# Shaping a minibinder against a Ktedonobacter ferredoxin

The starting design is a 92-residue minibinder that rests its second and third helices, with neighbouring loops, against a mostly helical surface. The target is a ferredoxin from Ktedonobacter, possibly just one domain of it.

Target sequence: MHEPIIESHLQQYTQACNYCHAVCEQTLHYCLHKGGRLLQGDCVQALIDCSQICQLTQDLTLRQSPLQERARDLCAEACHRCTQTCQQFQEDAQMHACANMCQQCATACQ

Starting binder sequence: SKEAKREVIRLLRKIRKALKKILKKDSPKDRKELRKLLREAFDFFNEKKKDPSPLTFEANFFAAQIVNIPKEEVSEKIEEADKLIEKLKKMN

This is the structural model for those sequences.
């Protein structure tokens, strides 16, 4: 790639995915240590899926893969699901932060 | 927008002050104050989600990093808040 990351809109996607991935990983770690209700239902799975899909989407966007648009669609879906599951624990400050970050990422990827 | 940028800067300055209190004395009261400011910040970022800028994402990420910050990392985050405020002031 002779002019990598010159287009500002691609930087927006990769930045959103990078931050969301990091927050999802931190929130997963938090849930595993806190335990209890945070380990119930879909929360852990949604965090793992969102984290992995965000990382994949970032990589594909940086390489300008022909798969990048489909990856961003999947990322938006994963981030929406993660937002919804984290909102079930909105009173928890870490879960609120994660829901907020995932919502912004989902919007960025649409 | 220019108004949104000013509000983010205002929130970051309040958060920085709350972090300085925690650095001096890490009390539950000061942690509760930080949490209240962070909830205000997250709610503001949610309101602006339709047209996020790269610096709005960075501010949101910064806020997420300090929700459960250990005291020994507080000094570094105060410096990050200052850098982020300066970046926002330079943004057109």

The binder's helix 2 runs past target Ala93, His96 and Asn100. Helix 3 lays Phe57 and Phe61 on either side of a patch around target Tyr19, while its Asn60 hydrogen-bonds to target Asn100 and Gln104.

All structures here are predictions, and every change in binding is a computer model's assessment of them, not a measurement. Each variant is compared with the baseline, the best design so far. Mutations are always in the binder.

## Phenylalanine 45 to alanine

What happens when phenylalanine 45, in helix 2, shrinks to alanine? The variant ranks about the same and is not kept. Phe45 hydrogen-bonds to target Gln104 through its backbone, whereas Ala45 only grazes Asn100 and Gln104. The ring itself appears dispensable.

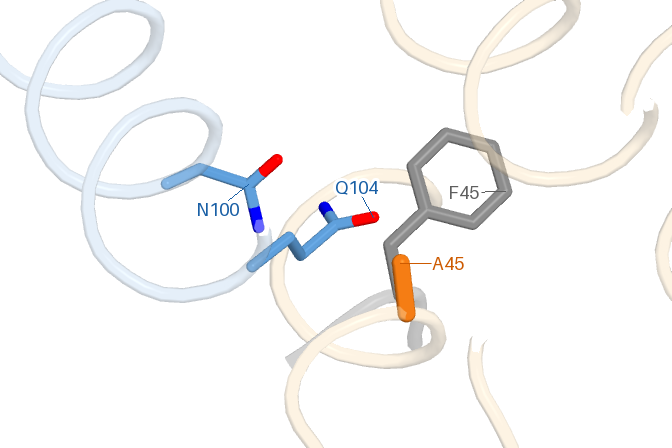
Phenylalanine 45 to alanine beside target Asn100 and Gln104, with the old side chain gray, the new one orange and target residues blue. These views use one predicted model apiece and draw its polar contacts as dashes; the text follows the consensus of the predictions, so the two can differ.

## Lysine 50 to phenylalanine

Does changing lysine 50 to phenylalanine matter? It is computed to be neutral, so lysine stays. This loop residue only brushes target Thr107, and the ring finds no lasting partner.

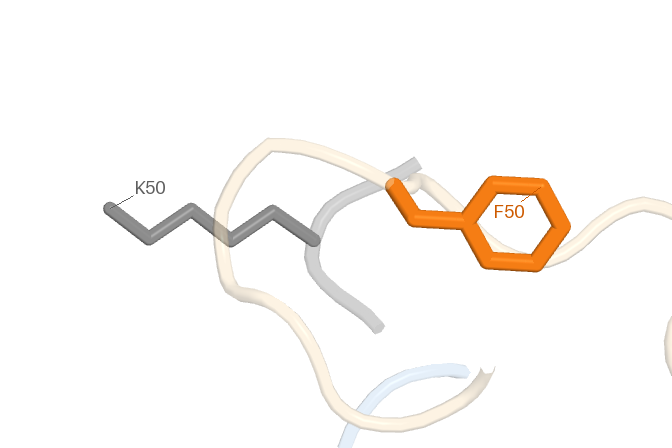
Lysine 50 to phenylalanine, with the old binder laid onto the new pose and no target residue close enough to draw.

## Glutamate 58 to isoleucine

How does glutamate 58 to isoleucine fare in helix 3? It ranks far worse and is dropped. Glu58 scarcely reaches target Tyr19, yet with isoleucine the binder cannot be placed with confidence. So faint a contact does not explain the loss.

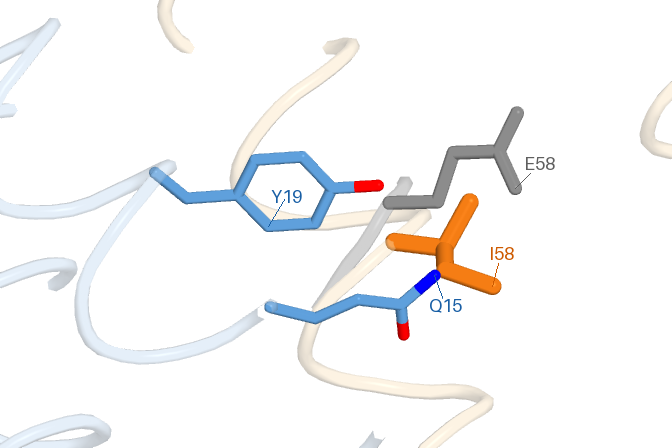
Glutamate 58 to isoleucine near target Gln15 and Tyr19.

## Phenylalanine 61 to methionine

Can helix 3 take phenylalanine 61 to methionine? The mutation is computed to be strongly unfavorable and is discarded. Phe61 covers target Tyr19, Ala22 and Val23, while the methionine variant has no reliable docking position. A flexible chain may be a poor substitute for a flat ring here.

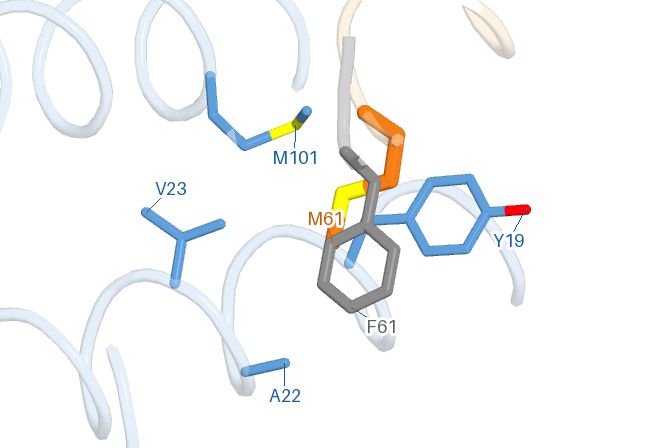
Phenylalanine 61 to methionine by target Tyr19, Ala22, Val23 and Met101.

## Phenylalanine 57 to leucine

And phenylalanine 57 to leucine, one turn earlier? This variant ranks better and becomes the baseline. Leucine keeps the ring's contacts with target Ala16, Tyr19 and Gln104 but gives up Gln12 and Ala108. Binder Asn46 also settles against target Asn100 and Gln103. The smaller hydrophobic group may let the helices seat more comfortably.

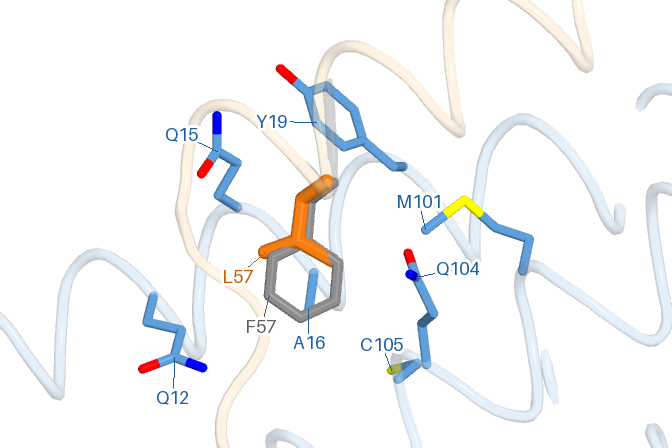
Phenylalanine 57 to leucine among target Gln12, Ala16, Tyr19 and Gln104.

## Arginine 35 to valine, phenylalanine 45 to histidine

What comes of pairing arginine 35 to valine with phenylalanine 45 to histidine in helix 2? The pair ranks far worse and is rejected. Valine nearly loses arginine's contact with target Ala93, while His45 leans on Gln104, which Phe45 now hardly touches. Binder Asn46 leaves target Gln103. Neither mutation can be blamed alone.

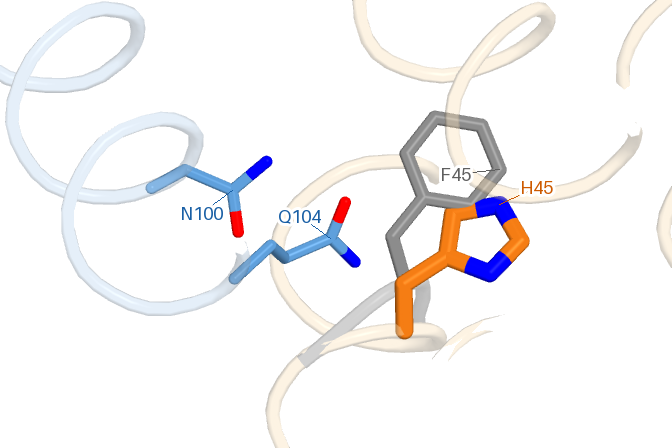
Phenylalanine 45 to histidine beside target Asn100 and Gln104.

## Valine 67 to histidine

What about valine 67 to histidine, in the loop after helix 3? It is computed to be highly unfavorable, and valine remains. Histidine keeps valine's contact with target Ala93 and adds packing and a hydrogen bond to Gln94, but binder Arg35 loses Ala93. The bulkier group perhaps crowds this corner.

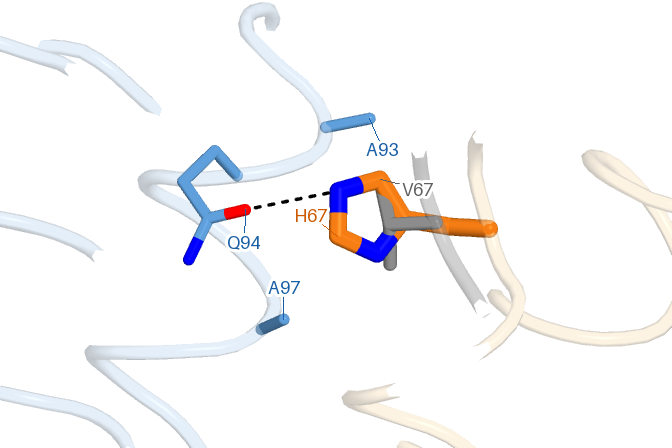
Valine 67 to histidine near target Ala93, Gln94 and Ala97.

## Glutamate 58 to aspartate

Does shortening glutamate 58 to aspartate change anything? The ranking holds level, as does the baseline. Glu58, which now rests against target Tyr19, gives way to an aspartate that hydrogen-bonds to it. Either acid seems acceptable.

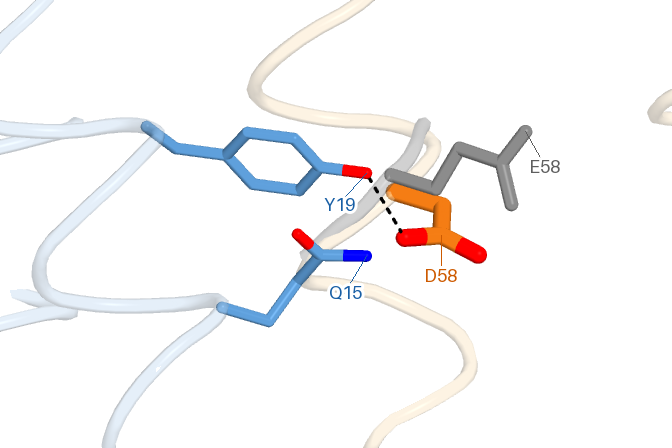
Glutamate 58 to aspartate near target Gln15 and Tyr19.

## Aspartate 43 to methionine, phenylalanine 45 to lysine

How does helix 2 respond to aspartate 43 to methionine plus phenylalanine 45 to lysine? The variant ranks much worse and is set aside. Methionine loses aspartate's hydrogen bond to target His96, and lysine loses even the ring's faint contacts. Binder Arg39 and Asn46 also shed packing. The missing bond may contribute, but these mutations are not tested separately.

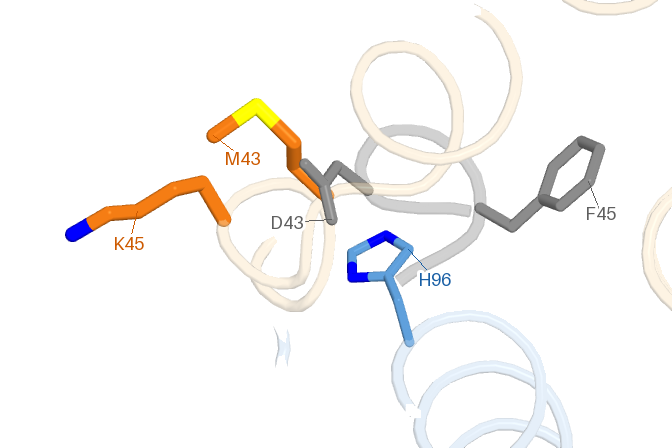
Phenylalanine 45 to lysine and aspartate 43 to methionine, with target His96 drawn and the old binder laid onto the new pose.

## Arginine 35 to glutamate, arginine 39 to isoleucine

What follows from arginine 35 to glutamate with arginine 39 to isoleucine? Together they are computed to be neutral and are not adopted. Glu35 still touches target Ala93. Ile39 moves there too, giving up arginine's hydrogen bond to the Gln90 backbone and its packing on His96. New contacts from binder Phe61 to target Met101 and from Val67 to Gln94 may compensate.

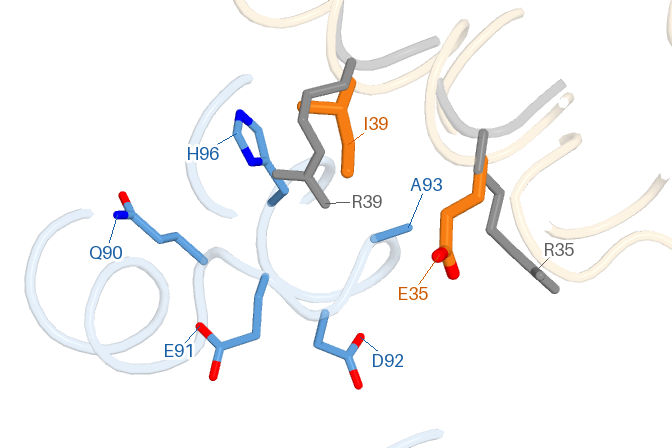
Arginine 39 to isoleucine and arginine 35 to glutamate near target Gln90, Ala93 and His96.

## Lysine 49 to arginine, glutamine 65 to methionine

Where do lysine 49 to arginine and glutamine 65 to methionine take the design? It ranks better, and both enter the baseline. In the loop, Arg49 reaches target Gln103, where lysine has no stable contact. In helix 3, Met65 lies against target Gln26 in place of glutamine's hydrogen bond. Exposed hydrogen bonds compete with water, so packing can be a fair trade, though either mutation could account for the gain.

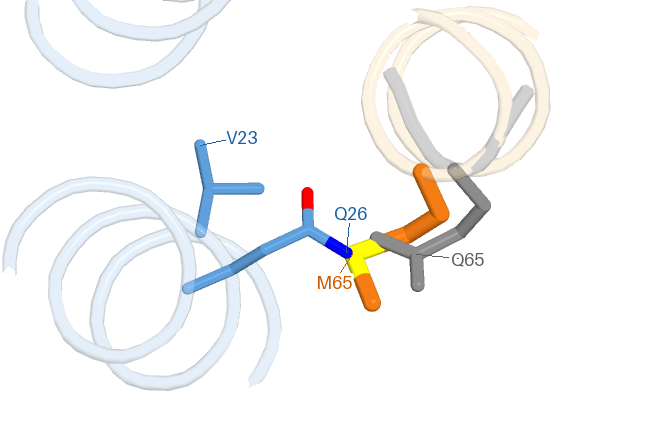
Glutamine 65 to methionine beside target Val23 and Gln26.

## Lysine 50 to arginine, glutamate 58 to threonine

What of lysine 50 to arginine alongside glutamate 58 to threonine? The combination ranks worse and is left behind. Residue 50 skims target Thr107 either way, while Thr58 turns a faint contact with Tyr19 into packing and a hydrogen bond. The contacts offer no explanation. Threonine, like isoleucine, branches near the backbone, which may suit this helix poorly, but its effect is not isolated.

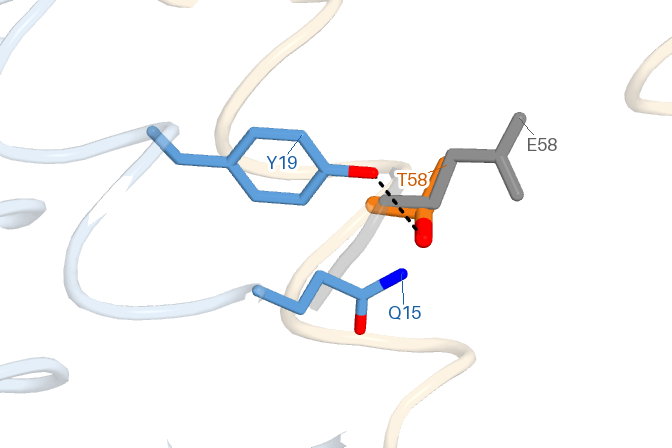
Glutamate 58 to threonine near target Gln15 and Tyr19.

## Phenylalanine 61 to tryptophan

Is there room for phenylalanine 61 to tryptophan? The mutation is computed to be very unfavorable, so phenylalanine stays. Phe61 spans target Tyr19, Ala22, Val23 and Met101, but tryptophan keeps only Tyr19. The double ring is probably too large to settle in.

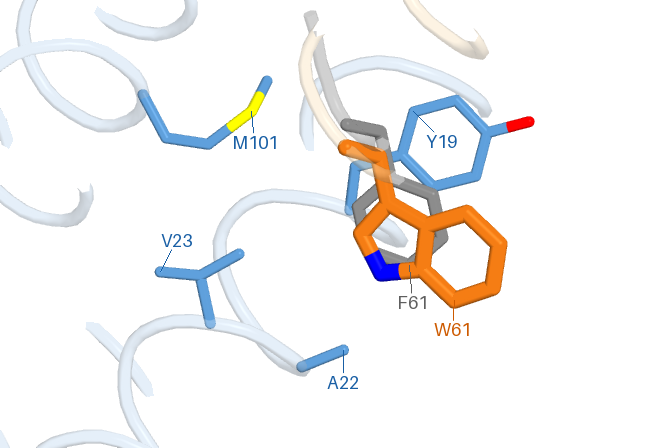
Phenylalanine 61 to tryptophan by target Tyr19, Ala22, Val23 and Met101.

## Valine 67 to isoleucine

Does one extra carbon, valine 67 to isoleucine, register? It does: the variant ranks worse and is dropped. Valine now touches target Ala93 and Gln94, but isoleucine only Ala93. As with histidine, added bulk seems unwelcome.

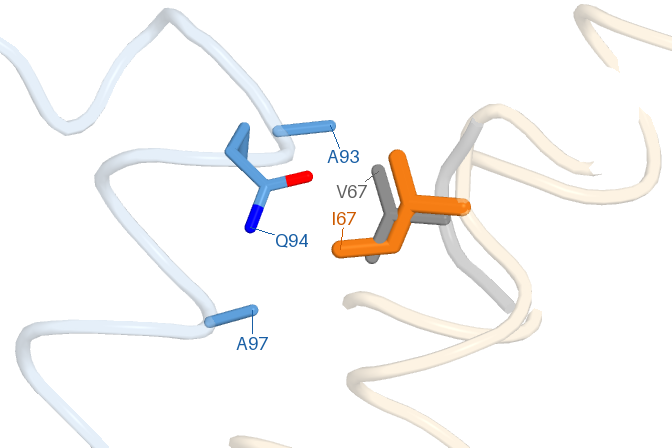
Valine 67 to isoleucine near target Ala93, Gln94 and Ala97.

## Phenylalanine 42 to valine

What does phenylalanine 42 to valine do in helix 2? It is computed to be favorable and joins the baseline. Valine loses target His96 but retains Ala97 and Asn100, including the backbone hydrogen bond. Binder Arg39 gains a bond to the target's Glu91 backbone, and Asp43 gains one to Asn100, although Phe45 and Asn60 each lose one. Removing the ring may let polar neighbours approach.

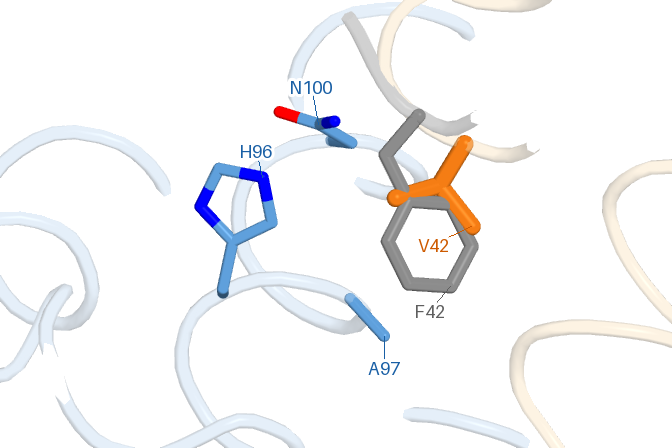
Phenylalanine 42 to valine facing target His96, Ala97 and Asn100.

## Valine 42 to serine, proline 54 to serine

And valine 42 to serine together with proline 54 to serine? This pair ranks better and is carried forward. Ser42 leaves target Ala97 but adds a side-chain hydrogen bond to Asn100. In the loop, Pro54 only grazes target Gln15 and Ser54 holds nothing, yet nearby binder Thr56 gains hydrogen bonds to target Gln104. The hydroxyl at 42, a freer loop, or both may help.

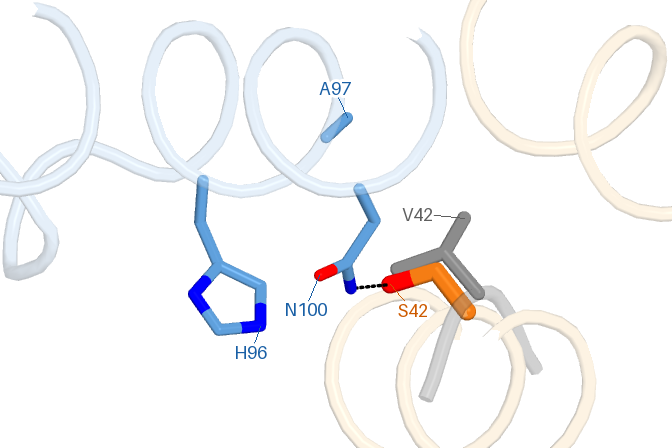
Valine 42 to serine facing target His96, Ala97 and Asn100.

## Arginine 39 to isoleucine, glutamate 58 to aspartate

How do arginine 39 to isoleucine and glutamate 58 to aspartate behave together? They rank worse and are not kept. Ile39 touches target Ala93 and His96 but forfeits hydrogen bonds to His96 and the Gln90 and Glu91 backbone. Asp58 bonds to Tyr19 but loses Gln15, and binder Arg49 lets go of target Gln103, Gln104 and Thr107. Both mutations appear in earlier neutral variants, so this baseline may depend more on its polar network.

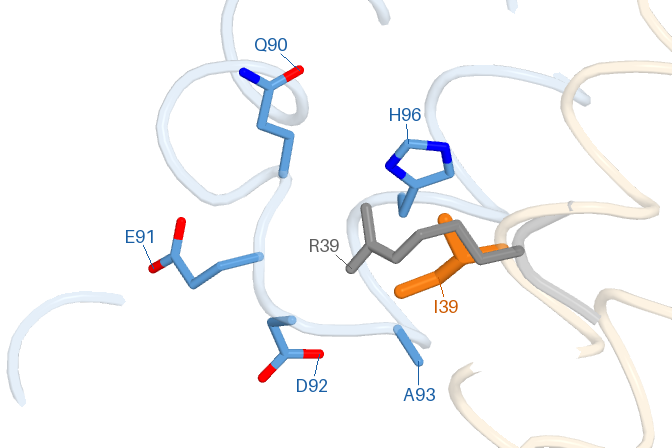
Arginine 39 to isoleucine near target Gln90, Glu91, Ala93 and His96.

## Serine 42 to threonine, phenylalanine 61 to tyrosine

What results from serine 42 to threonine with phenylalanine 61 to tyrosine? The ranking is essentially unchanged, and the baseline stands. Threonine preserves serine's bonds to target Asn100, and tyrosine keeps Tyr19 and Val23 while losing Ala22. Retaining a hydroxyl at 42 and a single ring at 61 appears sufficient.

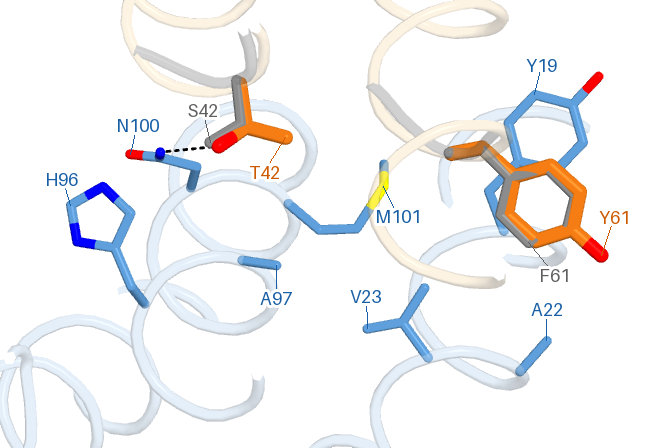
Phenylalanine 61 to tyrosine and serine 42 to threonine, with target Tyr19, Ala22, Val23 and Asn100 among the residues drawn.

## What this target wants

The best design carries Ser42, Arg49, Ser54, Leu57 and Met65. It ranks far better than the start, and its interface is predicted with confidence.

Final binder sequence: SKEAKREVIRLLRKIRKALKKILKKDSPKDRKELRKLLREASDFFNEKRKDPSSLTLEANFFAAMIVNIPKEEVSEKIEEADKLIEKLKKMN

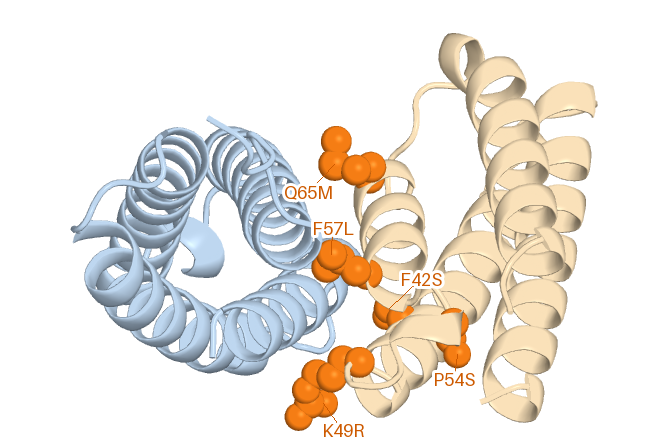
The final complex, with the target pale blue, the binder pale orange and side chains that differ from the start as orange spheres.

Around target Ala16, Tyr19 and Val23, the predictions favor moderately sized hydrophobic groups: leucine at binder position 57 and a single aromatic ring at 61. They also prefer an acid at 58 and a compact valine at 67, against target Ala93 and Gln94.

Along the target stretch from Gln90 to Thr107, they favor polar partners: binder Arg39, Asp43, Asn46, Thr56 and Asn60, with a small residue at 42, such as serine, facing target Asn100. Arg49 and Met65 are supported only as a pair, as is Ser54 with Ser42.

They argue against extra bulk at 42, 57 and 67, methionine or tryptophan at 61, and isoleucine or possibly threonine at 58. Against this target, a side chain that fits often ranks above one that simply touches more.